Reading a Binder Interface One Replacement at a Time: A Minibinder for a Tenacibaculum Histidine Kinase

The target, a histidine kinase from Tenacibaculum (possibly one domain of it): MNKTICFLKEIKDYQIIIGFIITISGWVINNNYNKNRDRLNELNRIKNSYISNAYQNISFYATLHRHNVHTKDYFIKFENSLKDIQLYGTPNEIHLAKKLMNDLQKSSKEFKASFDPLLNELRTNLRKTYNLEVVKGNTFWIFDTKLWEKNIP
The starting minibinder, 71 residues: GKVFEYKIGDVTIELILDDDNDYPEYIRFLVVLKDAERGLENKFVRNFLELDDAIEQAKMAAESYYYLKNQ

Structure prediction before any mutation:
Amino acid sequence: MNKTICFLKEIKDYQIIIGFIITISGWVINNNYNKNRDRLNELNRIKNSYISNAYQNISFYATLHRHNVHTKDYFIKFENSLKDIQLYGTPNEIHLAKKLMNDLQKSSKEFKASFDPLLNELRTNLRKTYNLEVVKGNTFWIFDTKLWEKNIP
Amino acid sequence: GKVFEYKIGDVTIELILDDDNDYPEYIRFLVVLKDAERGLENKFVRNFLELDDAIEQAKMAAESYYYLKNQ
């Protein structure tokens, strides 16, 4: 009788201690989960902002390059966009950005860099982060500001 | 060799297959955009996943150039 009562009291004490440990562990796990989720959401927002800006700048620079139009301001924006890809890009985006830069440095009349693989990769990844349908085909249109200015009275 | 040509007015665009391709999933083209009226010739490289997309974009590029210069 007394052994049974002492044993039940010990089990109840352990149940109380275990209950506190489970509750505290649950609070710690839930708090860490919420902090990690909030941090990841903010990082993704920052990444999407920089990569979206990089896509716009690289796309516009590609049009200028195809029409042999060179401006210092757009080249700087292009270089800064490649730096942003190095910081926030996926491994494949970084690889394609590096290859584009290498091809641009080696360019001659016979070898011209291609912007299409990088631009397609950036567009695909950006649309995925916005839950948009993947778009097939290359990204866009040729715009020739130099020829347009020359030809418009 | 040349695989596609499109003309609109004095504007001609050509797709020339380029064997020097570093991107195995892509078809590499030398694109030549010509304007006989102005004596202009732009050459640049494009990489496309599909020939049909390259043809469609070549037509769009030539038409956009033609209509913008005639505005």

Histidine kinases are signalling proteins that phosphorylate themselves on a histidine. Every structure and every ranking below comes from computer prediction, and nothing has been tested in the lab.

The site on the target mixes charge with aromatic surface. Its helices offer R66, H67, K99, D103, D116, P117 and N120, while its loops add F111, K112, S114, G137, N138, F140, W141 and F143. The starting binder meets this surface with three regions. A loop brings D22, Y23 and Y26 to the target's K99, P117 and N120. Strand 4 lays F44, V45, R46, N47 and F48 along the middle, and helix 1 places D53, Q57 and L68 near the target's G137, N138 and F143. Each candidate below changes two binder residues at once and is compared with the parent sequence, meaning the best-ranked design at that point.

Problem: What happens with Y26F plus L40I? Y26 sits in a binder loop, where its ring rests against the target's P117 and its side chain hydrogen-bonds to the target's N120. L40, in strand 4, has no lasting contact with the target.

Solution: The candidate ranks level with the parent sequence, which stays as it is. F26 keeps its place against the target's P117 but gives up the hydrogen bond, as phenylalanine has no hydroxyl. I40 still makes no contact of its own. The likely reading is that the ring matters more here than the hydroxyl, though L40I could be masking a small effect.

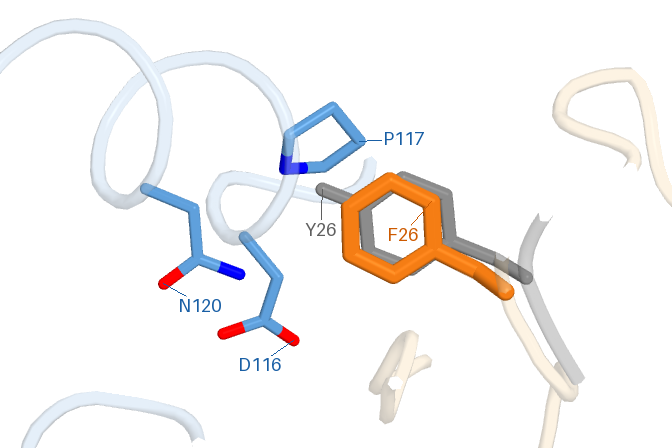
Y26F in close-up, with the old side chain in gray, the new one in orange and the target's D116, P117 and N120 in blue. Dashes in these pictures mark polar contacts in a single prediction; the discussion ignores those that don't recur across predictions.

Problem: Can positions away from the target matter? L17E, in strand 2, turns a greasy side chain into an acidic one. D19E, in a loop, keeps the negative charge and lengthens the side chain. Neither old residue touches the target.

Solution: This candidate ranks higher, and both replacements are carried forward into the parent sequence. Neither new glutamate reaches the target, so the contacts don't explain the gain. Nor can the pair be separated: either replacement, or both, may be responsible.

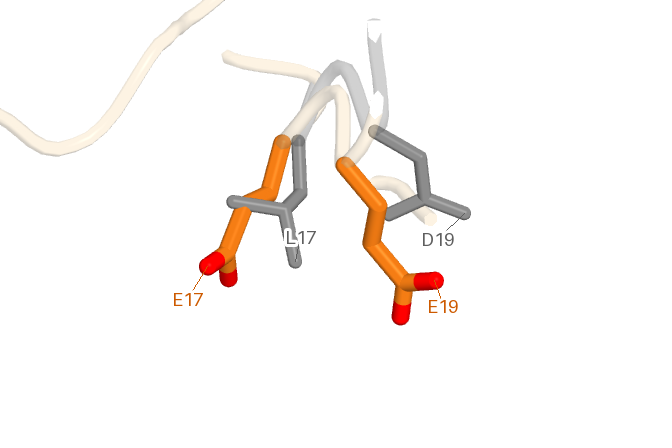
L17E and D19E in close-up, with no target residue near enough to be drawn.

Problem: How does strand 4 respond to F44Y plus N47P? F44 lies against the target's R66 and W141. N47 hydrogen-bonds through its side chain to the target's S114, and through its backbone to the target's D116 and N138.

Solution: It is a poorer predicted binder, and the parent sequence stands. Y44 keeps the target's W141 but leaves R66. P47 rests on the target's S114 and P117 and retains only the backbone bond to N138. The whole predicted pose moves, and the binder's D22 comes away from the target's K99. Proline has no side-chain amide to replace asparagine's hydrogen bond, which probably contributes, but F44Y changes at the same time.

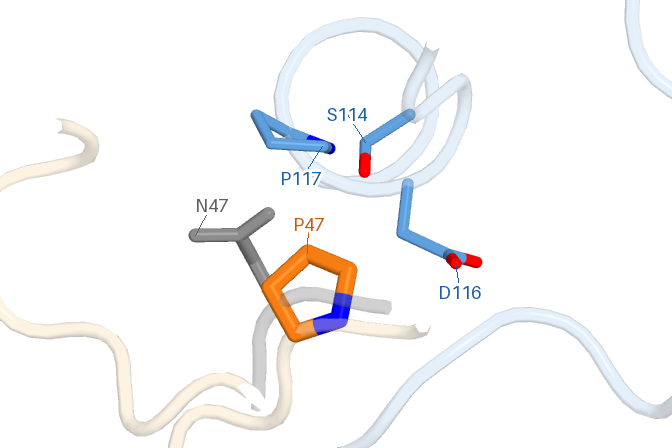
N47P in close-up, beside the target's S114, D116 and P117.

Problem: Does a greasier strand 4 suit the site? R46I removes an arginine that lies along the target's R66 and D116 and forms a salt bridge with D116, despite the like charge of R66 nearby. F48V trims a ring that rests against the target's N138.

Solution: The candidate ranks lower and is not kept. I46 only grazes the target's S114 and D116, and V48 has just a light touch on N138. Isoleucine carries no charge, so it can't replace the salt bridge. That loss is a plausible reason for the drop, though the smaller side chain at 48 may share the blame.

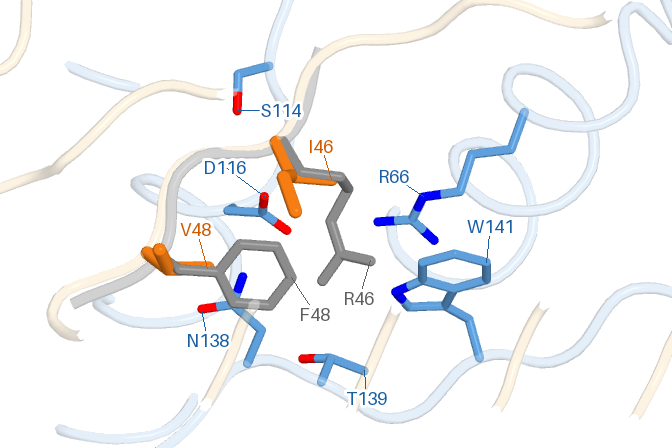
R46I and F48V in close-up, with the target's R66, S114, D116, N138, T139 and W141.

Problem: What if two contacts near the target's K112 are cut back together? D20S replaces a loop aspartate that forms a salt bridge with K112. V45G strips the side chain from a strand 4 valine that lies against the target's F111.

Solution: This one ranks far lower, and the parent sequence is unchanged. The prediction no longer settles on a trustworthy placement for the binder, so there are no new contacts to interpret. Serine has no charge to offer K112 and glycine has no side chain to cover F111. Both losses probably hurt, but the candidate can't say which hurts more.

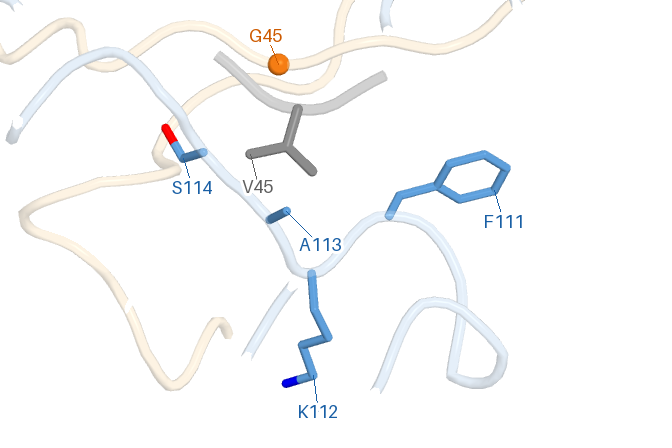
V45G in close-up, laid onto the parent's pose beside the target's F111, K112, A113 and S114.

Problem: How much freedom is there at L30I and Q57M? L30, in strand 3, rests against the target's F111. Q57, in helix 1, uses its side chain to hydrogen-bond to the backbone of the target's N138.

Solution: The candidate is a poorer predicted binder, so neither replacement is adopted. I30 and M57 both end up without a lasting contact. The binder's D53 also loses its bond to the N138 backbone, and L68 leaves the target's F143. Methionine can't make glutamine's hydrogen bond, which may be part of the cause, alongside the lost cover on F111.

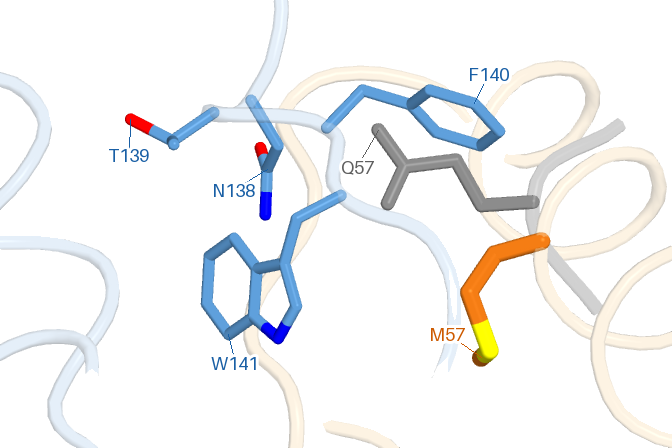
Q57M in close-up, beside the target's N138, T139, F140 and W141.

Problem: What do R28Q and D53E do together? R28, in strand 3, hydrogen-bonds through its side chain to the backbone of the target's F111 and K112. D53, in helix 1, does the same to the backbone of the target's N138.

Solution: The candidate ranks higher, and both replacements join the parent sequence. Q28 loses its contacts with the target. E53 keeps the bond to the N138 backbone and now also lies against the target's G137 and N138, while the binder's V45 settles on K112. Glutamate's extra length may help it cover that loop, but with R28Q alongside, the credit stays shared.

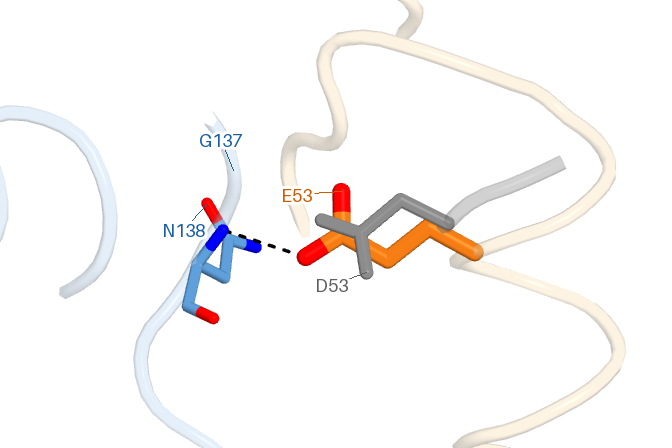
D53E in close-up, beside the target's G137 and N138.

Problem: Is there anything to gain from V31T plus I55K? V31, in strand 3, and I55, in helix 1, both lack a lasting contact with the target. One replacement adds a hydroxyl, the other a positive charge.

Solution: The ranking is essentially unchanged, and the parent sequence carries on without either replacement. T31 just brushes the target's W141, K55 touches nothing, and the binder's R46 now also leans on W141. Such light changes fit a flat result, although two opposing effects could also cancel.

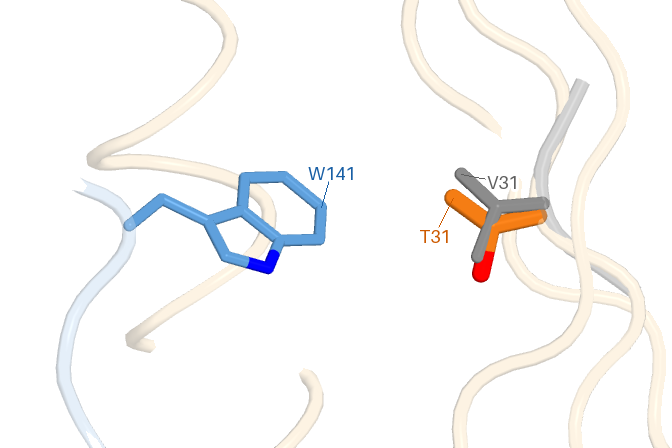
V31T in close-up, beside the target's W141.

Problem: Does I55K fare differently when paired with I27L? I27, in strand 3, makes no lasting contact with the target, and neither does I55 in helix 1. I27L only reshapes a greasy side chain, while I55K adds a charge.

Solution: It is a better predicted binder, and both replacements are carried forward. Neither new side chain touches the target. Elsewhere, the binder's D22 forms a salt bridge with the target's K112, Q57 hydrogen-bonds to the N138 backbone, and M60 rests on F140. How distant replacements would bring this about is not clear from the contacts, and the pair can't be divided.

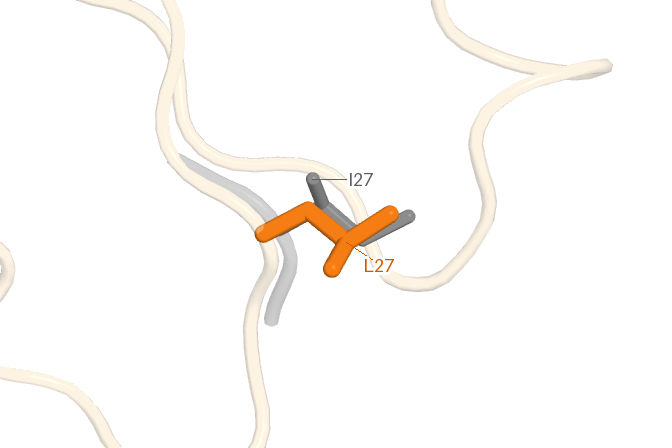
I27L in close-up, with no target residue near enough to be drawn.

Problem: Do larger side chains at the edge of the interface help? N42Y changes a strand 4 residue resting against the target's H67. L68R changes a helix 1 leucine that lies against the target's F143.

Solution: The candidate ranks lower and the parent sequence holds. Y42 covers the target's H67, F143 and T145, and R68 forms a salt bridge with D144, so both replacements add local contacts. Meanwhile the binder's D22 loses its salt bridge with the target's K112, and K43 leaves F111. Those losses may outweigh the gains, but neither replacement can be singled out.

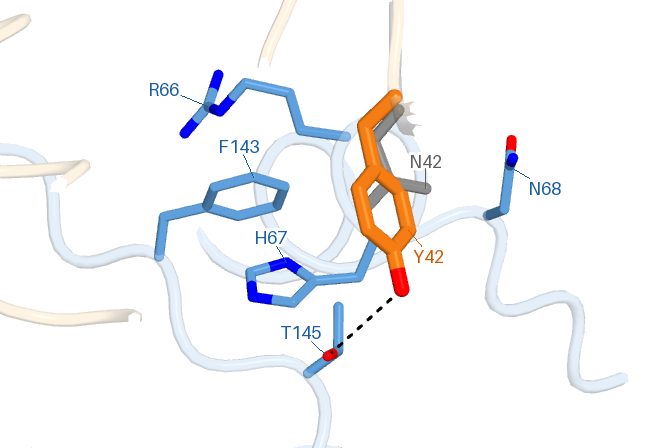
N42Y in close-up, beside the target's R66, H67, N68, F143 and T145.

Problem: What does a bigger ring do at F44W, next to a slimmer side chain at L30V? F44, in strand 4, rests against the target's R66. L30, in strand 3, rests against the target's F111.

Solution: This candidate ranks far lower, and nothing is kept. Yet W44 still lies against R66 and V30 still lies against F111. The binder's D22 does lose its salt bridge with the target's K112, though D18 picks one up, and N42 comes off H67. Those shifts look modest beside so large a drop, and the contacts don't account for it.

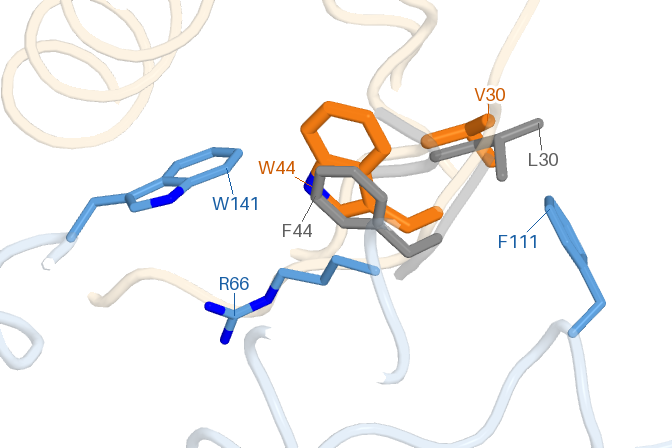
F44W and L30V in close-up, beside the target's R66, F111 and W141.

Problem: Would a longer amide serve at N47Q, together with R38K? N47, in strand 4, hydrogen-bonds to the target's S114 through its side chain, and to D116 and N138 through its backbone. R38, in a loop, lightly brushes the target's I152 and P153.

Solution: The drop is large, and the parent sequence remains. Q47 nevertheless keeps all of N47's hydrogen bonds and also rests on the target's P117. K38 loses its faint contacts, and the binder's D20 and D22 both let go of K112. The contacts at position 47 don't explain the result, and R38K leaves the cause open.

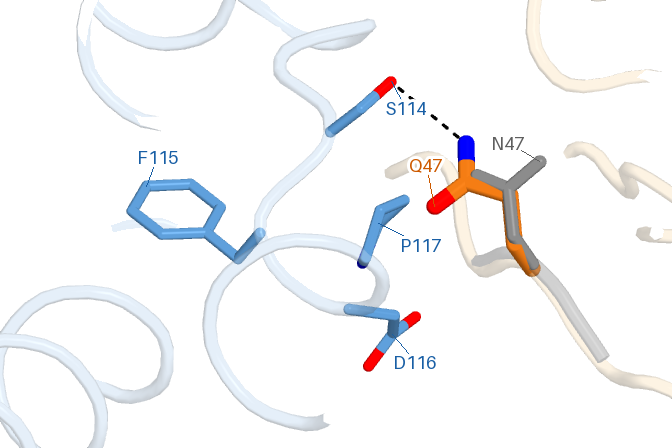
N47Q in close-up, beside the target's S114, F115, D116 and P117.

Problem: What changes with K43M plus Y65W? K43, in strand 4, lies along the target's F111. Y65, in helix 1, rests against the target's H67.

Solution: The candidate ranks lower and is set aside. W65 reaches further than tyrosine, covering the target's H67, F143 and W148, but M43 has only a slight hold on F111. The binder's D20 and D22 also lose their salt bridges with K112, and V45 leaves F111. Extra aromatic cover on the helix evidently isn't enough by itself to lift the ranking.

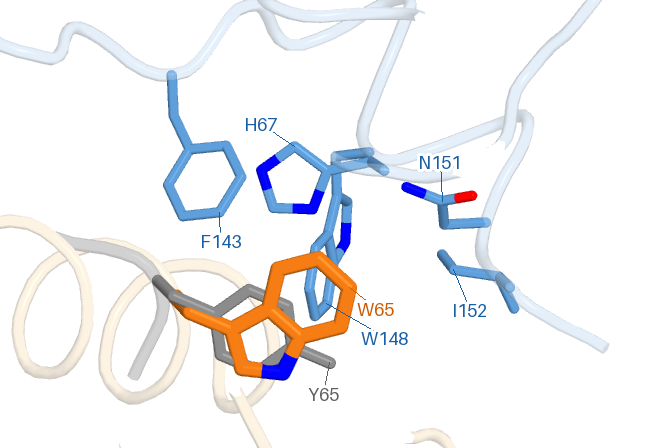
Y65W in close-up, beside the target's H67, F143, W148, N151 and I152.

Problem: And if position 47 becomes acidic, with N47D plus R38K? The parent's N47 still holds the target's S114 by its side chain and D116 and N138 by its backbone. R38 still only brushes I152 and P153.

Solution: It is a far poorer predicted binder, and the parent sequence is kept. D47 preserves the hydrogen bonds and touches the target's P117, but it sets a negative charge near the target's D116. Repulsion there is a reasonable suspect. It can't explain the similar drop with uncharged N47Q, however, and R38K is present both times.

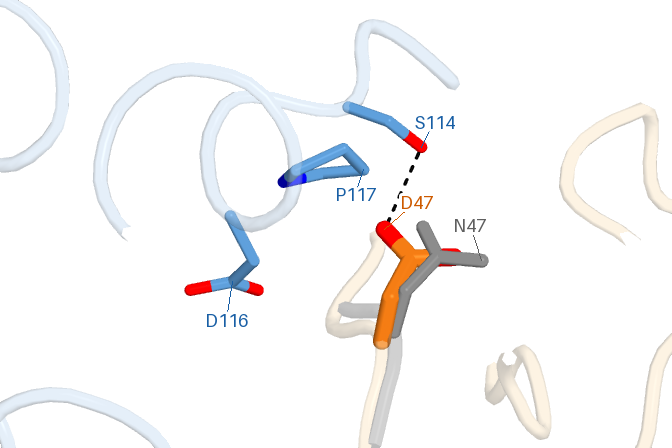
N47D in close-up, beside the target's S114, D116 and P117.

Problem: Can helix 1 carry more bulk, with A61V and S64F? A61 makes no lasting contact with the target. S64 lies against the target's F143.

Solution: The candidate ranks lower, so both positions stay small. V61 now meets the target's W141 and F143, and F64 remains on F143, which on paper looks like a fuller greasy contact. The contacts give no reason for the decline. The added bulk may cost something they don't show.

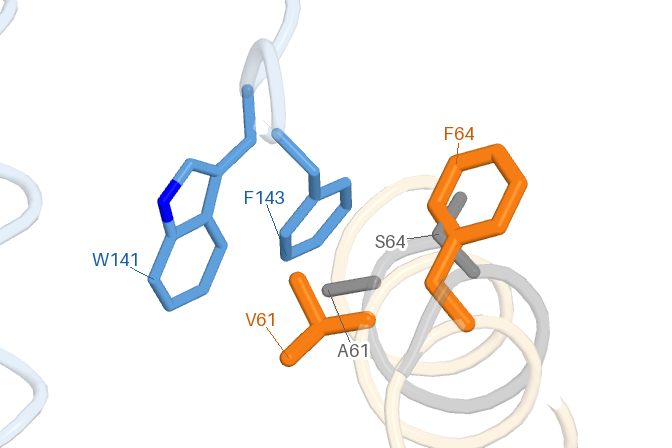
S64F and A61V in close-up, beside the target's W141 and F143.

Problem: How do two new aromatics fare at D20W and L33Y? D20, in the loop, forms a salt bridge with the target's K112. L33, in strand 3, has only a slight contact with the target's H67.

Solution: This is a poorer predicted binder, and the parent sequence is unchanged. Y33 finds the target's W148, but W20 merely skims K112, and the binder's K43 and V45 both come away from F111. Tryptophan has no negative charge to pair with K112, a likely part of the loss, as it could be with D20S.

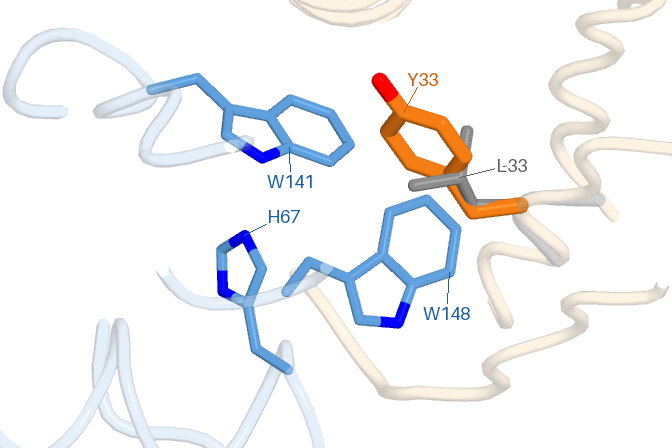
L33Y in close-up, beside the target's H67, W141 and W148.

Problem: What if strand 4 meets the target's F111 and K112 with K43Y plus V45D? K43 rests against F111, and V45 rests against both F111 and K112.

Solution: The candidate ranks far lower and is not adopted. Y43 moves to the target's K109, and D45 touches K112 but no longer F111. An aspartate near a lysine might sound attractive, yet no salt bridge appears between them. Losing greasy cover on F111 is the likelier problem, and it fits V45G too, though each came with a partner.

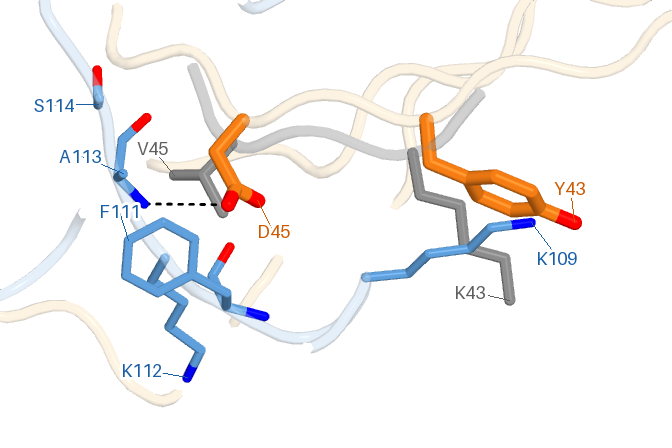
V45D and K43Y in close-up, beside the target's K109, F111, K112, A113 and S114.

Problem: Does the loop accept a larger ring, with Y26W plus A61L? Y26 rests against the target's P117 and hydrogen-bonds to N120. A61, in helix 1, has no lasting contact.

Solution: The candidate ranks far lower, and the parent sequence stays. W26 lies against the target's P117 and N120, and L61 reaches W141 and F143, but the binder's D20 and D22 lose their salt bridges with K112. A missing hydrogen bond is a weak explanation, since Y26F lost it too and held level. The extra size of tryptophan may be the trouble, unless A61L is.

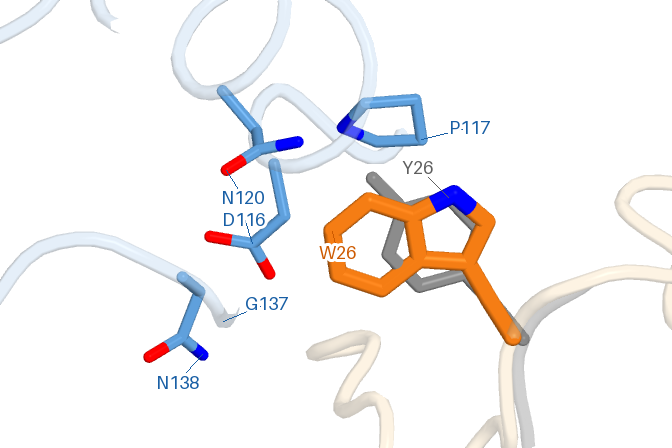
Y26W in close-up, beside the target's D116, P117, N120, G137 and N138.

The best design overall is therefore the starting sequence with L17E + D19E + R28Q + D53E + I27L + I55K. It ranks far higher than the start, and its interface is predicted with confidence.

The final design: GKVFEYKIGDVTIELIEDEDNDYPEYLQFLVVLKDAERGLENKFVRNFLELDEAKEQAKMAAESYYYLKNQ

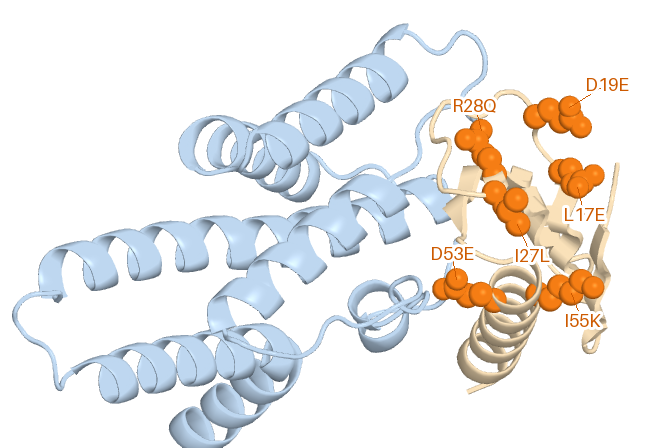
The whole final complex, with the target in pale blue, the binder in pale orange and the side chains that differ from the start as orange spheres.

What does this target want from a binder? Around its K99 and K112, the predictions favor acidic loop residues. D22 pairs with both lysines and D20 with K112, and both replacements of D20 rank lower, though always in company. At position 26 they favor a ring against the target's P117: tyrosine and phenylalanine rank alike, while tryptophan, tested beside A61L, does far worse.

Strand 4 carries the center. Position 45 wants a modest greasy side chain over the target's F111 and K112, and glycine and aspartate are best avoided. K43 and F44 also appear worth keeping, as every replacement tried there ranks lower. Position 46 wants a positive charge for the target's D116. Position 47 favors asparagine: proline, glutamine and aspartate all rank lower, even where the hydrogen bonds survive.

Along helix 1, the favored pattern is side chains at 53 and 57 that can hydrogen-bond to the backbone of the target's N138, with glutamate at 53. Position 61 is best left small, since valine and leucine both add contacts without a better ranking. L68 and Y65 rest against the target's F143 and H67, and their single replacements don't improve matters.

Two cautions remain. More contacts don't guarantee a better predicted binder, as the bulkier helix shows. And every gain came from a pair of replacements, several of them nowhere near the target, so the predictions support the pairs without saying which member matters.